Student: The target is Immunity protein 50 from Streptomyces, or possibly one domain of it, and the binder is a 67-residue minibinder.

Target sequence: MQIKCETWVPSHETRMLDLADIPLVYRDAKESASPTFTWNDLGDEVLIVVVGDDYSTVTLMREDTFYNLAISDSVDMREIQVSGDIAMWPEGQVLPRELGLEVLLRVPDVESLVREYRWEEQ

Starting binder sequence: NNAYTLFFYLLYFKIALSGFIDAVEKVVNQGSNDWEEVEKRFEKLVKAAEKLIKKYEEYVKEEEAKQ

What is the site like?

Tutor: It is a largely hydrophobic surface of strands, including target I48, M61, F66, V82 and W89, bordered by polar residues and loops. The binder lays helix 1 across it, while helix 2 meets the loops carrying target D41, L42 and D64. All structures and changes in binding here are predicted, not measured.

Student: Does the pair F8K and S18K, in helix 1, strengthen the binder's hold?

Tutor: No, predicted binding stays roughly where it was. Binder F8 lies against target T59, F66, N68, W89 and Q122; lysine keeps W89 and hydrogen-bonds to Q93 and Q122. Binder K18 trades serine's hydrogen bond to target E6 for contact with W8 and H12. The pose shifts too, so gains and losses may cancel. The starting design remains the running best.

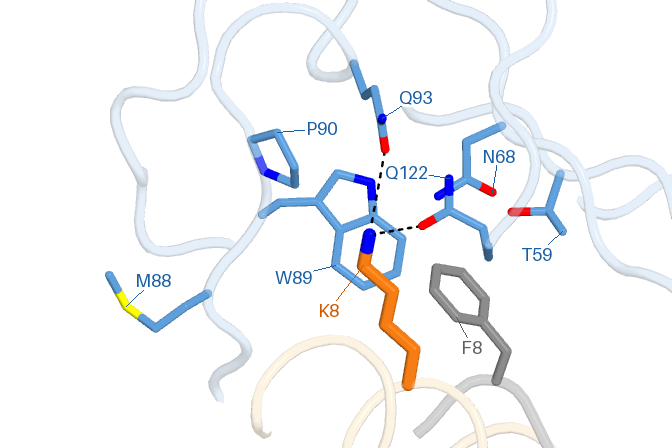
Close-up of F8K near target T59, N68, W89 and Q122, with the old side chain gray, the new one orange and target residues blue. The close-ups each come from a single predicted structure, whose polar contacts are dashed; the text counts only contacts that most of the models share.

Student: What's the verdict on Y4L?

Tutor: Neutral, with predicted binding unchanged. Leucine retains the tyrosine's contact with target W89 and P90 but cannot make its hydrogen bonds to N68, Q93 and Q122. Those bonds apparently add little, and the candidate is set aside.

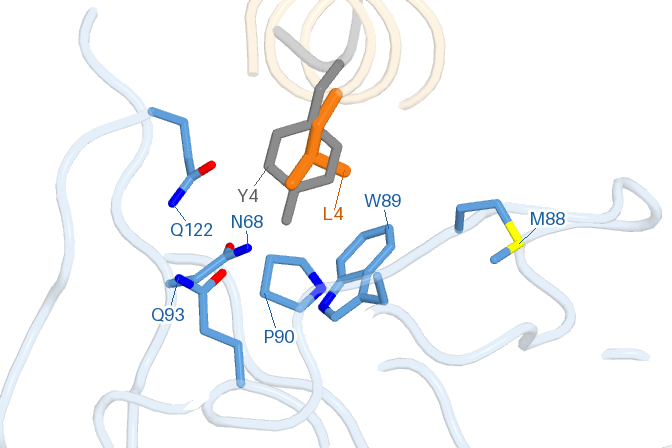
Close-up of Y4L with target N68, W89, P90, Q93 and Q122.

Student: Compared with the running best, does I15V with R41M improve binding?

Tutor: No, predicted binding declines. In helix 1, the shorter valine touches target T38 instead of I48. In helix 2, methionine still reaches target L42 but lacks arginine's salt bridge to D41. Either loss could be responsible, and neither replacement is kept.

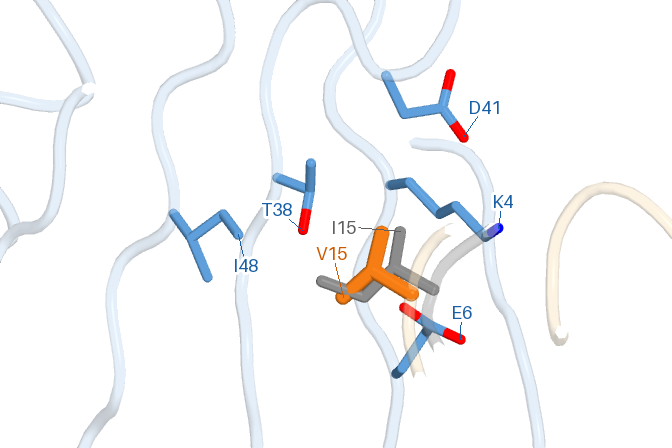
Close-up of I15V with target T38, D41 and I48.

Student: Does K40R, in helix 2, strengthen the hold?

Tutor: No, modelled binding stays about the same. Both positively charged side chains only graze target L42, so the interface hardly changes. Lysine stays.

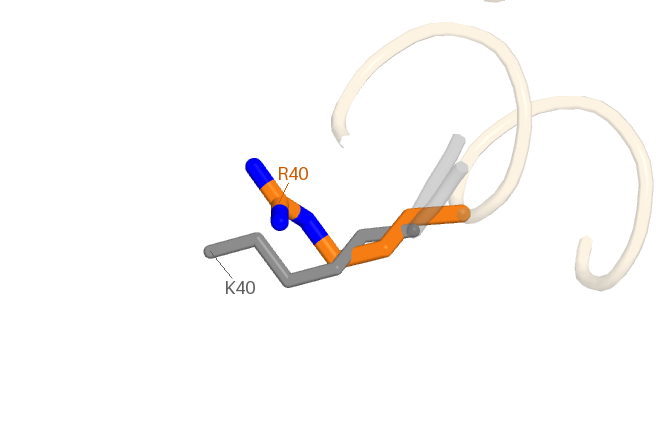
Close-up of K40R, with no target residue near enough to be drawn.

Student: What's the verdict on Y12V, in helix 1?

Tutor: Neutral in the prediction. Valine loses the tyrosine's contact with target V46 but still meets M61 and F66. A smaller hydrophobic group seems sufficient for this patch, though with no gain the tyrosine stays.

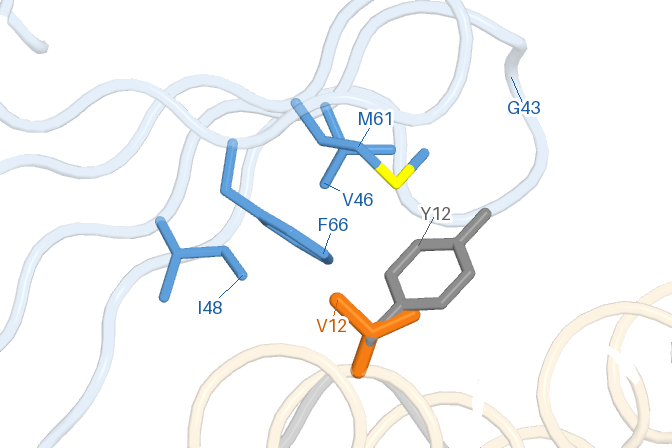
Close-up of Y12V with target V46, M61 and F66.

Student: Does the K14L version improve on the running best?

Tutor: No, computed binding is on a par. Leucine keeps contact with target W8 but gives up the salt bridge to D85 and a hydrogen bond to the S83 backbone. Binder K44 gains a hydrogen bond to the target D41 backbone, which might compensate. The replacement is not adopted.

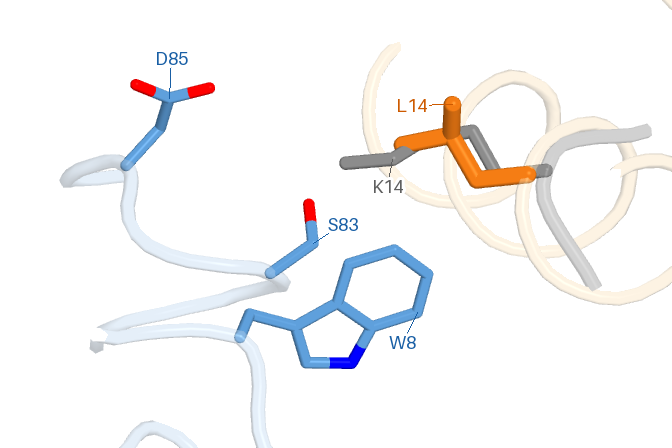
Close-up of K14L with target W8, S83 and D85.

Student: Does L11F, in helix 1, tighten the grip?

Tutor: No, expected binding barely moves. Leucine touches target I48 and V82, and the larger ring also reaches T36, V50 and S83. The added contact brings no evident benefit, so leucine remains.

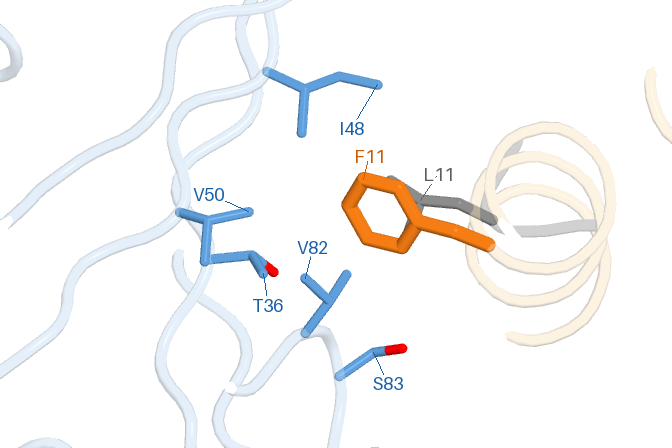
Close-up of L11F with target T36, I48, V50, V82 and S83.

Student: What's the verdict on F8Q with E43K?

Tutor: Neutral, with no predicted change. Glutamine keeps the phenylalanine's contact with target F66 and W89, and its amide hydrogen-bonds to T59 and N68, perhaps making up for the lost ring. Binder position 43, in helix 2, has no lasting target contact with either charge. This candidate is set aside.

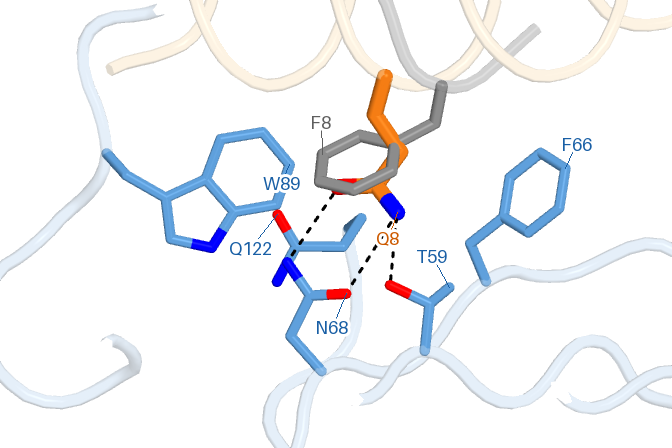
Close-up of F8Q with target T59, F66, N68, W89 and Q122.

Student: Compared with the running best, does S18T improve binding?

Tutor: Yes, predicted binding improves. Threonine preserves serine's hydrogen bond to target E6 and adds contact with W8 and H12, probably through its methyl group. The earlier lysine reached those rings but lost E6, which suggests that doing both matters. S18T enters the running best.

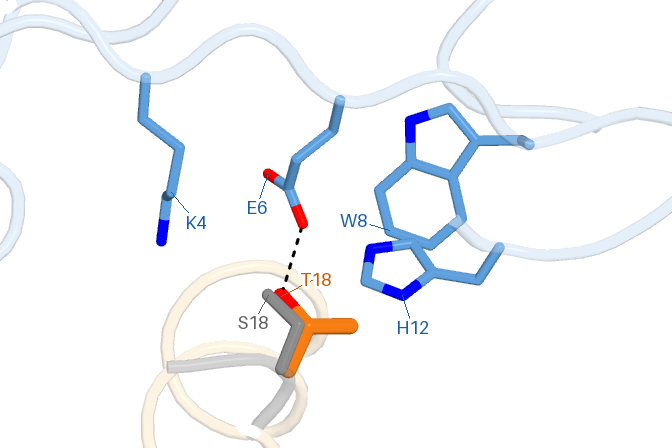
Close-up of S18T with target E6, W8 and H12.

Student: Does Y12F strengthen the hold?

Tutor: No, modelled binding stays roughly level. Either ring rests against target M61 and F66, so the tyrosine hydroxyl looks dispensable. The running best still keeps Y12.

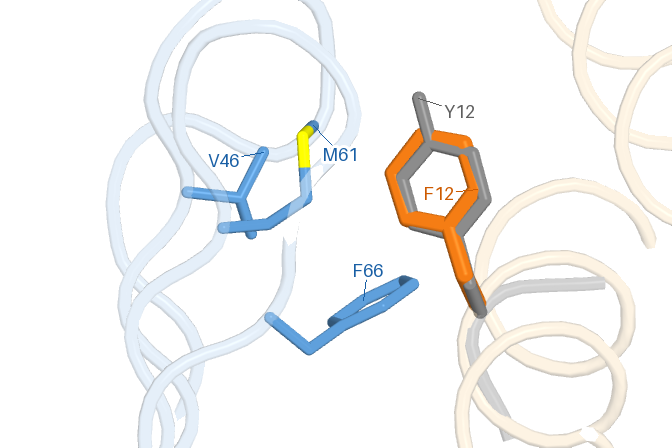
Close-up of Y12F with target V46, M61 and F66.

Student: What's the verdict on R41G?

Tutor: Unfavourable, with weaker predicted binding. Glycine removes the salt bridge to target D41 and most contact with L42, and binder D22 loses its hydrogen bond to target T14. Arginine sits near the like charge of target K4, but its benefits apparently outweigh that cost. It stays.

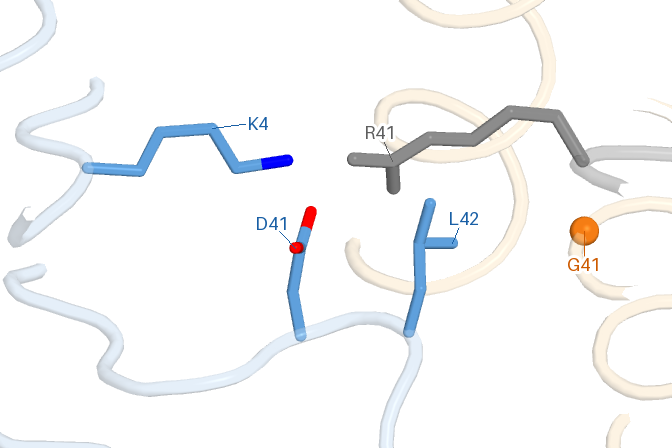
Close-up of R41G with target K4, D41 and L42.

Student: Does the R41I version improve on the running best?

Tutor: No, computed binding declines. Isoleucine maintains contact with target L42, yet the D41 salt bridge goes, and new polar contacts elsewhere do not rescue the candidate. Methionine, glycine and isoleucine all lack that bridge, making it the likeliest reason to retain binder R41.

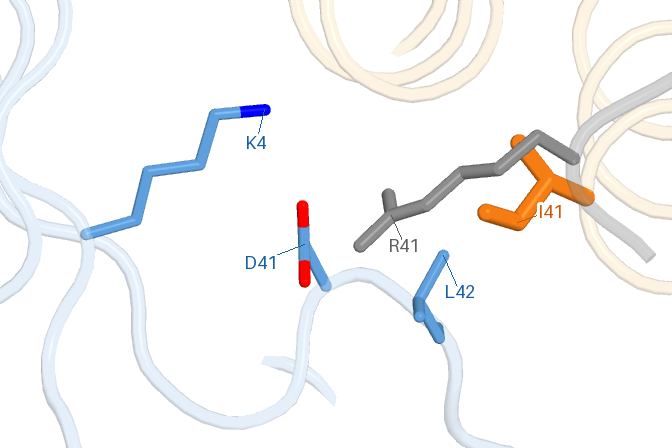
Close-up of R41I with target K4, D41 and L42.

Student: Does K44T, in helix 2, strengthen the hold?

Tutor: Yes, it is predicted to strengthen binding. Threonine keeps contact with target L42 while losing lysine's hydrogen bond to the G43 backbone. The contacts do not explain the gain, though shedding a flexible, charged side chain may help. K44T joins S18T in the running best.

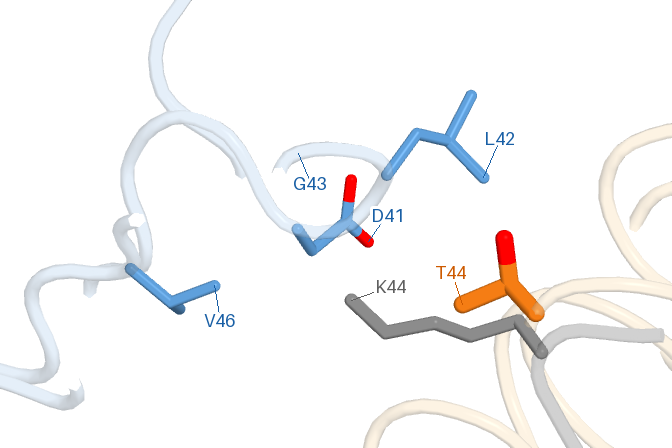
Close-up of K44T with target D41, L42 and G43.

Student: What's the verdict on Y4A with F8Q?

Tutor: Favourable: predicted binding improves. Binder Y4, which by now touches target P90, gives way to an alanine against W89. Glutamine covers less surface than phenylalanine, but stays against target T59 and F66 and hydrogen-bonds to T59. Binder T5 also gains a hydrogen bond to target Q122. Removing both rings may let this end of helix 1 settle better, although neither replacement can be credited alone. Both are carried forward.

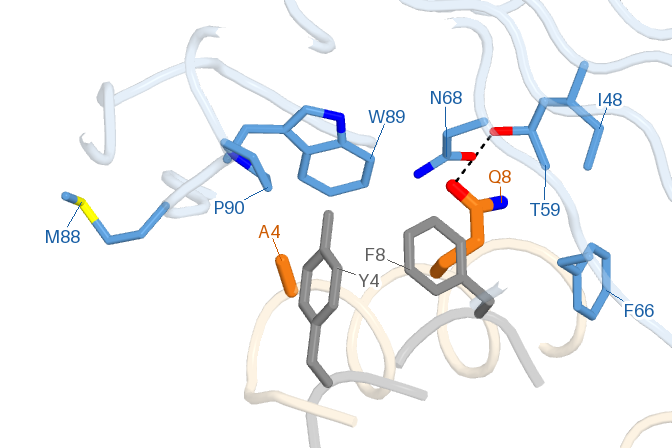
Close-up of Y4A and F8Q with target T59, F66, W89 and P90.

Student: Compared with the running best, does D22E, in helix 1, improve binding?

Tutor: No, expected binding is on a par. Aspartate now only brushes target T14, whereas the longer glutamate leans on it and forms a hydrogen bond. That peripheral bond seems worth little, and D22 stays.

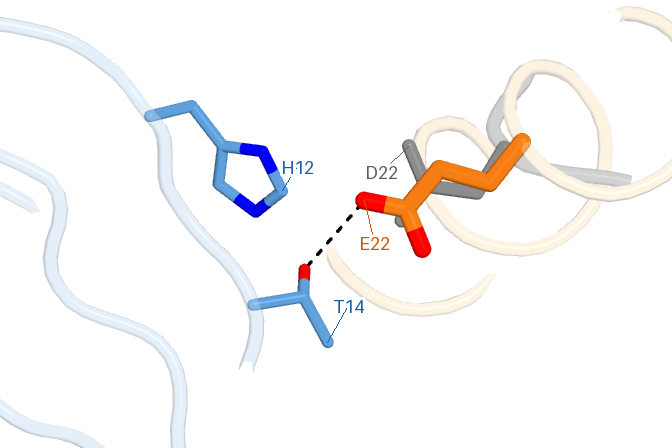
Close-up of D22E with target H12 and T14.

Student: Does Y12P with K14N strengthen the hold?

Tutor: No, predicted binding gets much weaker. Binder Y12 now contacts target I48, M61 and F66, and proline keeps only F66. Asparagine touches target W8 and hydrogen-bonds to S83, but loses the D85 salt bridge. Since K14L lost that bridge without penalty, suspicion falls on proline, which also tends to disrupt helices. The effects are not separated, and both replacements are dropped.

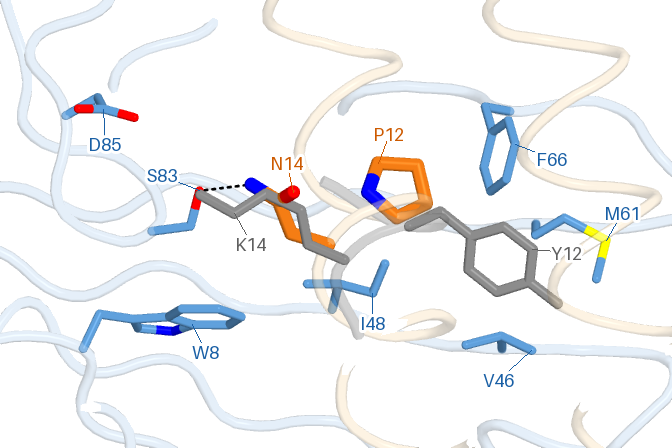
Close-up of Y12P and K14N with target W8, I48, M61, F66, S83 and D85.

Student: What's the verdict on T44L?

Tutor: Neutral, with modelled binding unchanged. Leucine meets target L42 just as threonine does, so this position seems to accept either uncharged side chain. Threonine remains.

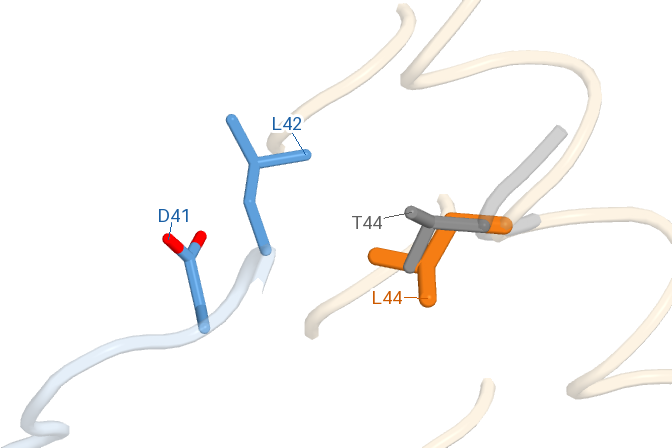
Close-up of T44L with target D41 and L42.

Student: Does L11F improve binding when made on the present running best?

Tutor: No, predicted binding declines. Leucine here touches only target V82, and the ring adds I48, V50 and S83. However, binder A4 leaves target W89, binder T5 loses its bond to Q122, and binder Q8 swaps T59 for other hydrogen-bond partners. The bulk, tolerated earlier, may disturb the way this end of the helix now sits. Leucine stays.

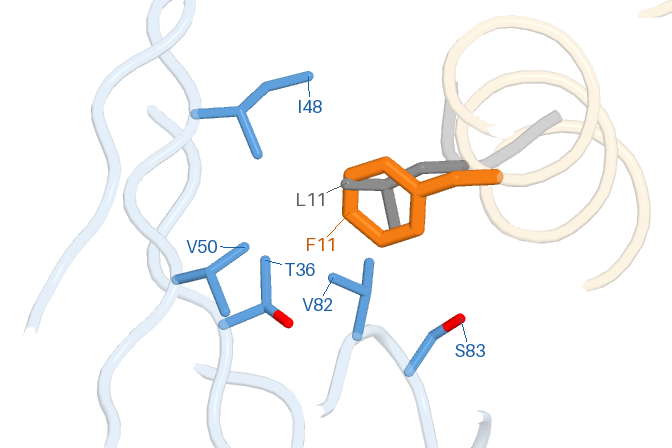
Close-up of L11F with target I48, V50, V82 and S83.

Student: Does Y12T with T44L strengthen the hold?

Tutor: No, computed binding is far weaker. Binder L44 still meets target L42, but binder T12 keeps only F66, losing I48 and M61. Contacts from binder A4, T5 and Q8 are also lost or rearranged. T44L alone was neutral, which points to Y12T. The similarly sized valine was tolerated in the starting design and kept M61, so a polar hydroxyl may suit this hydrophobic patch poorly. Neither replacement is kept.

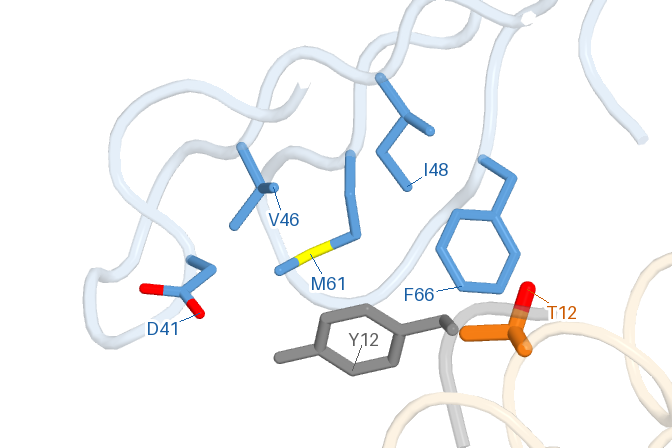
Close-up of Y12T with target V46, I48, M61 and F66.

Student: Which design is best overall?

Tutor: The one carrying Y4A, F8Q, S18T and K44T. It is predicted to bind far better than the starting design, with a confidently modelled interface.

Final binder sequence: NNAATLFQYLLYFKIALTGFIDAVEKVVNQGSNDWEEVEKRFETLVKAAEKLIKKYEEYVKEEEAKQ

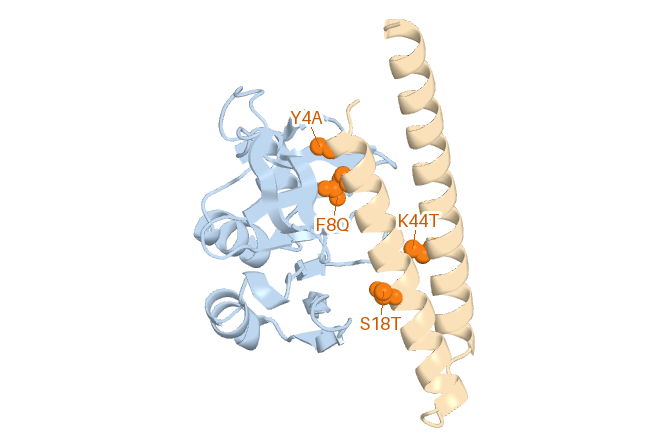
The whole final complex, with the target pale blue, the binder pale orange and side chains that differ from the start as orange spheres.

Student: What does this target want from a binder?

Tutor: The predictions favor a helix that covers the hydrophobic strands with well-fitted side chains. Binder position 12 needs a hydrophobic group against target M61 and F66: tyrosine, phenylalanine and valine all serve in the designs where they appear. Binder L11 meets target V82 and I15 meets I48, while F7 lies against V82, D85 and A87.

Around that core, they favor threonine at binder position 18, bonding to target E6 while touching W8 and H12, and the combination of binder A4 and Q8 near target W89 and T59. In helix 2, they favor arginine at position 41 for the salt bridge to target D41, and an uncharged residue at 44 beside target L42. Binder K14 and K51 pair with target D85 and D64, though K14 appears replaceable and K51 is untested.

The things to avoid are proline or threonine at binder position 12, losing R41, and a bulky ring at 11 alongside A4 and Q8. Extra contacts alone, as at positions 11 and 22, do not ensure stronger predicted binding.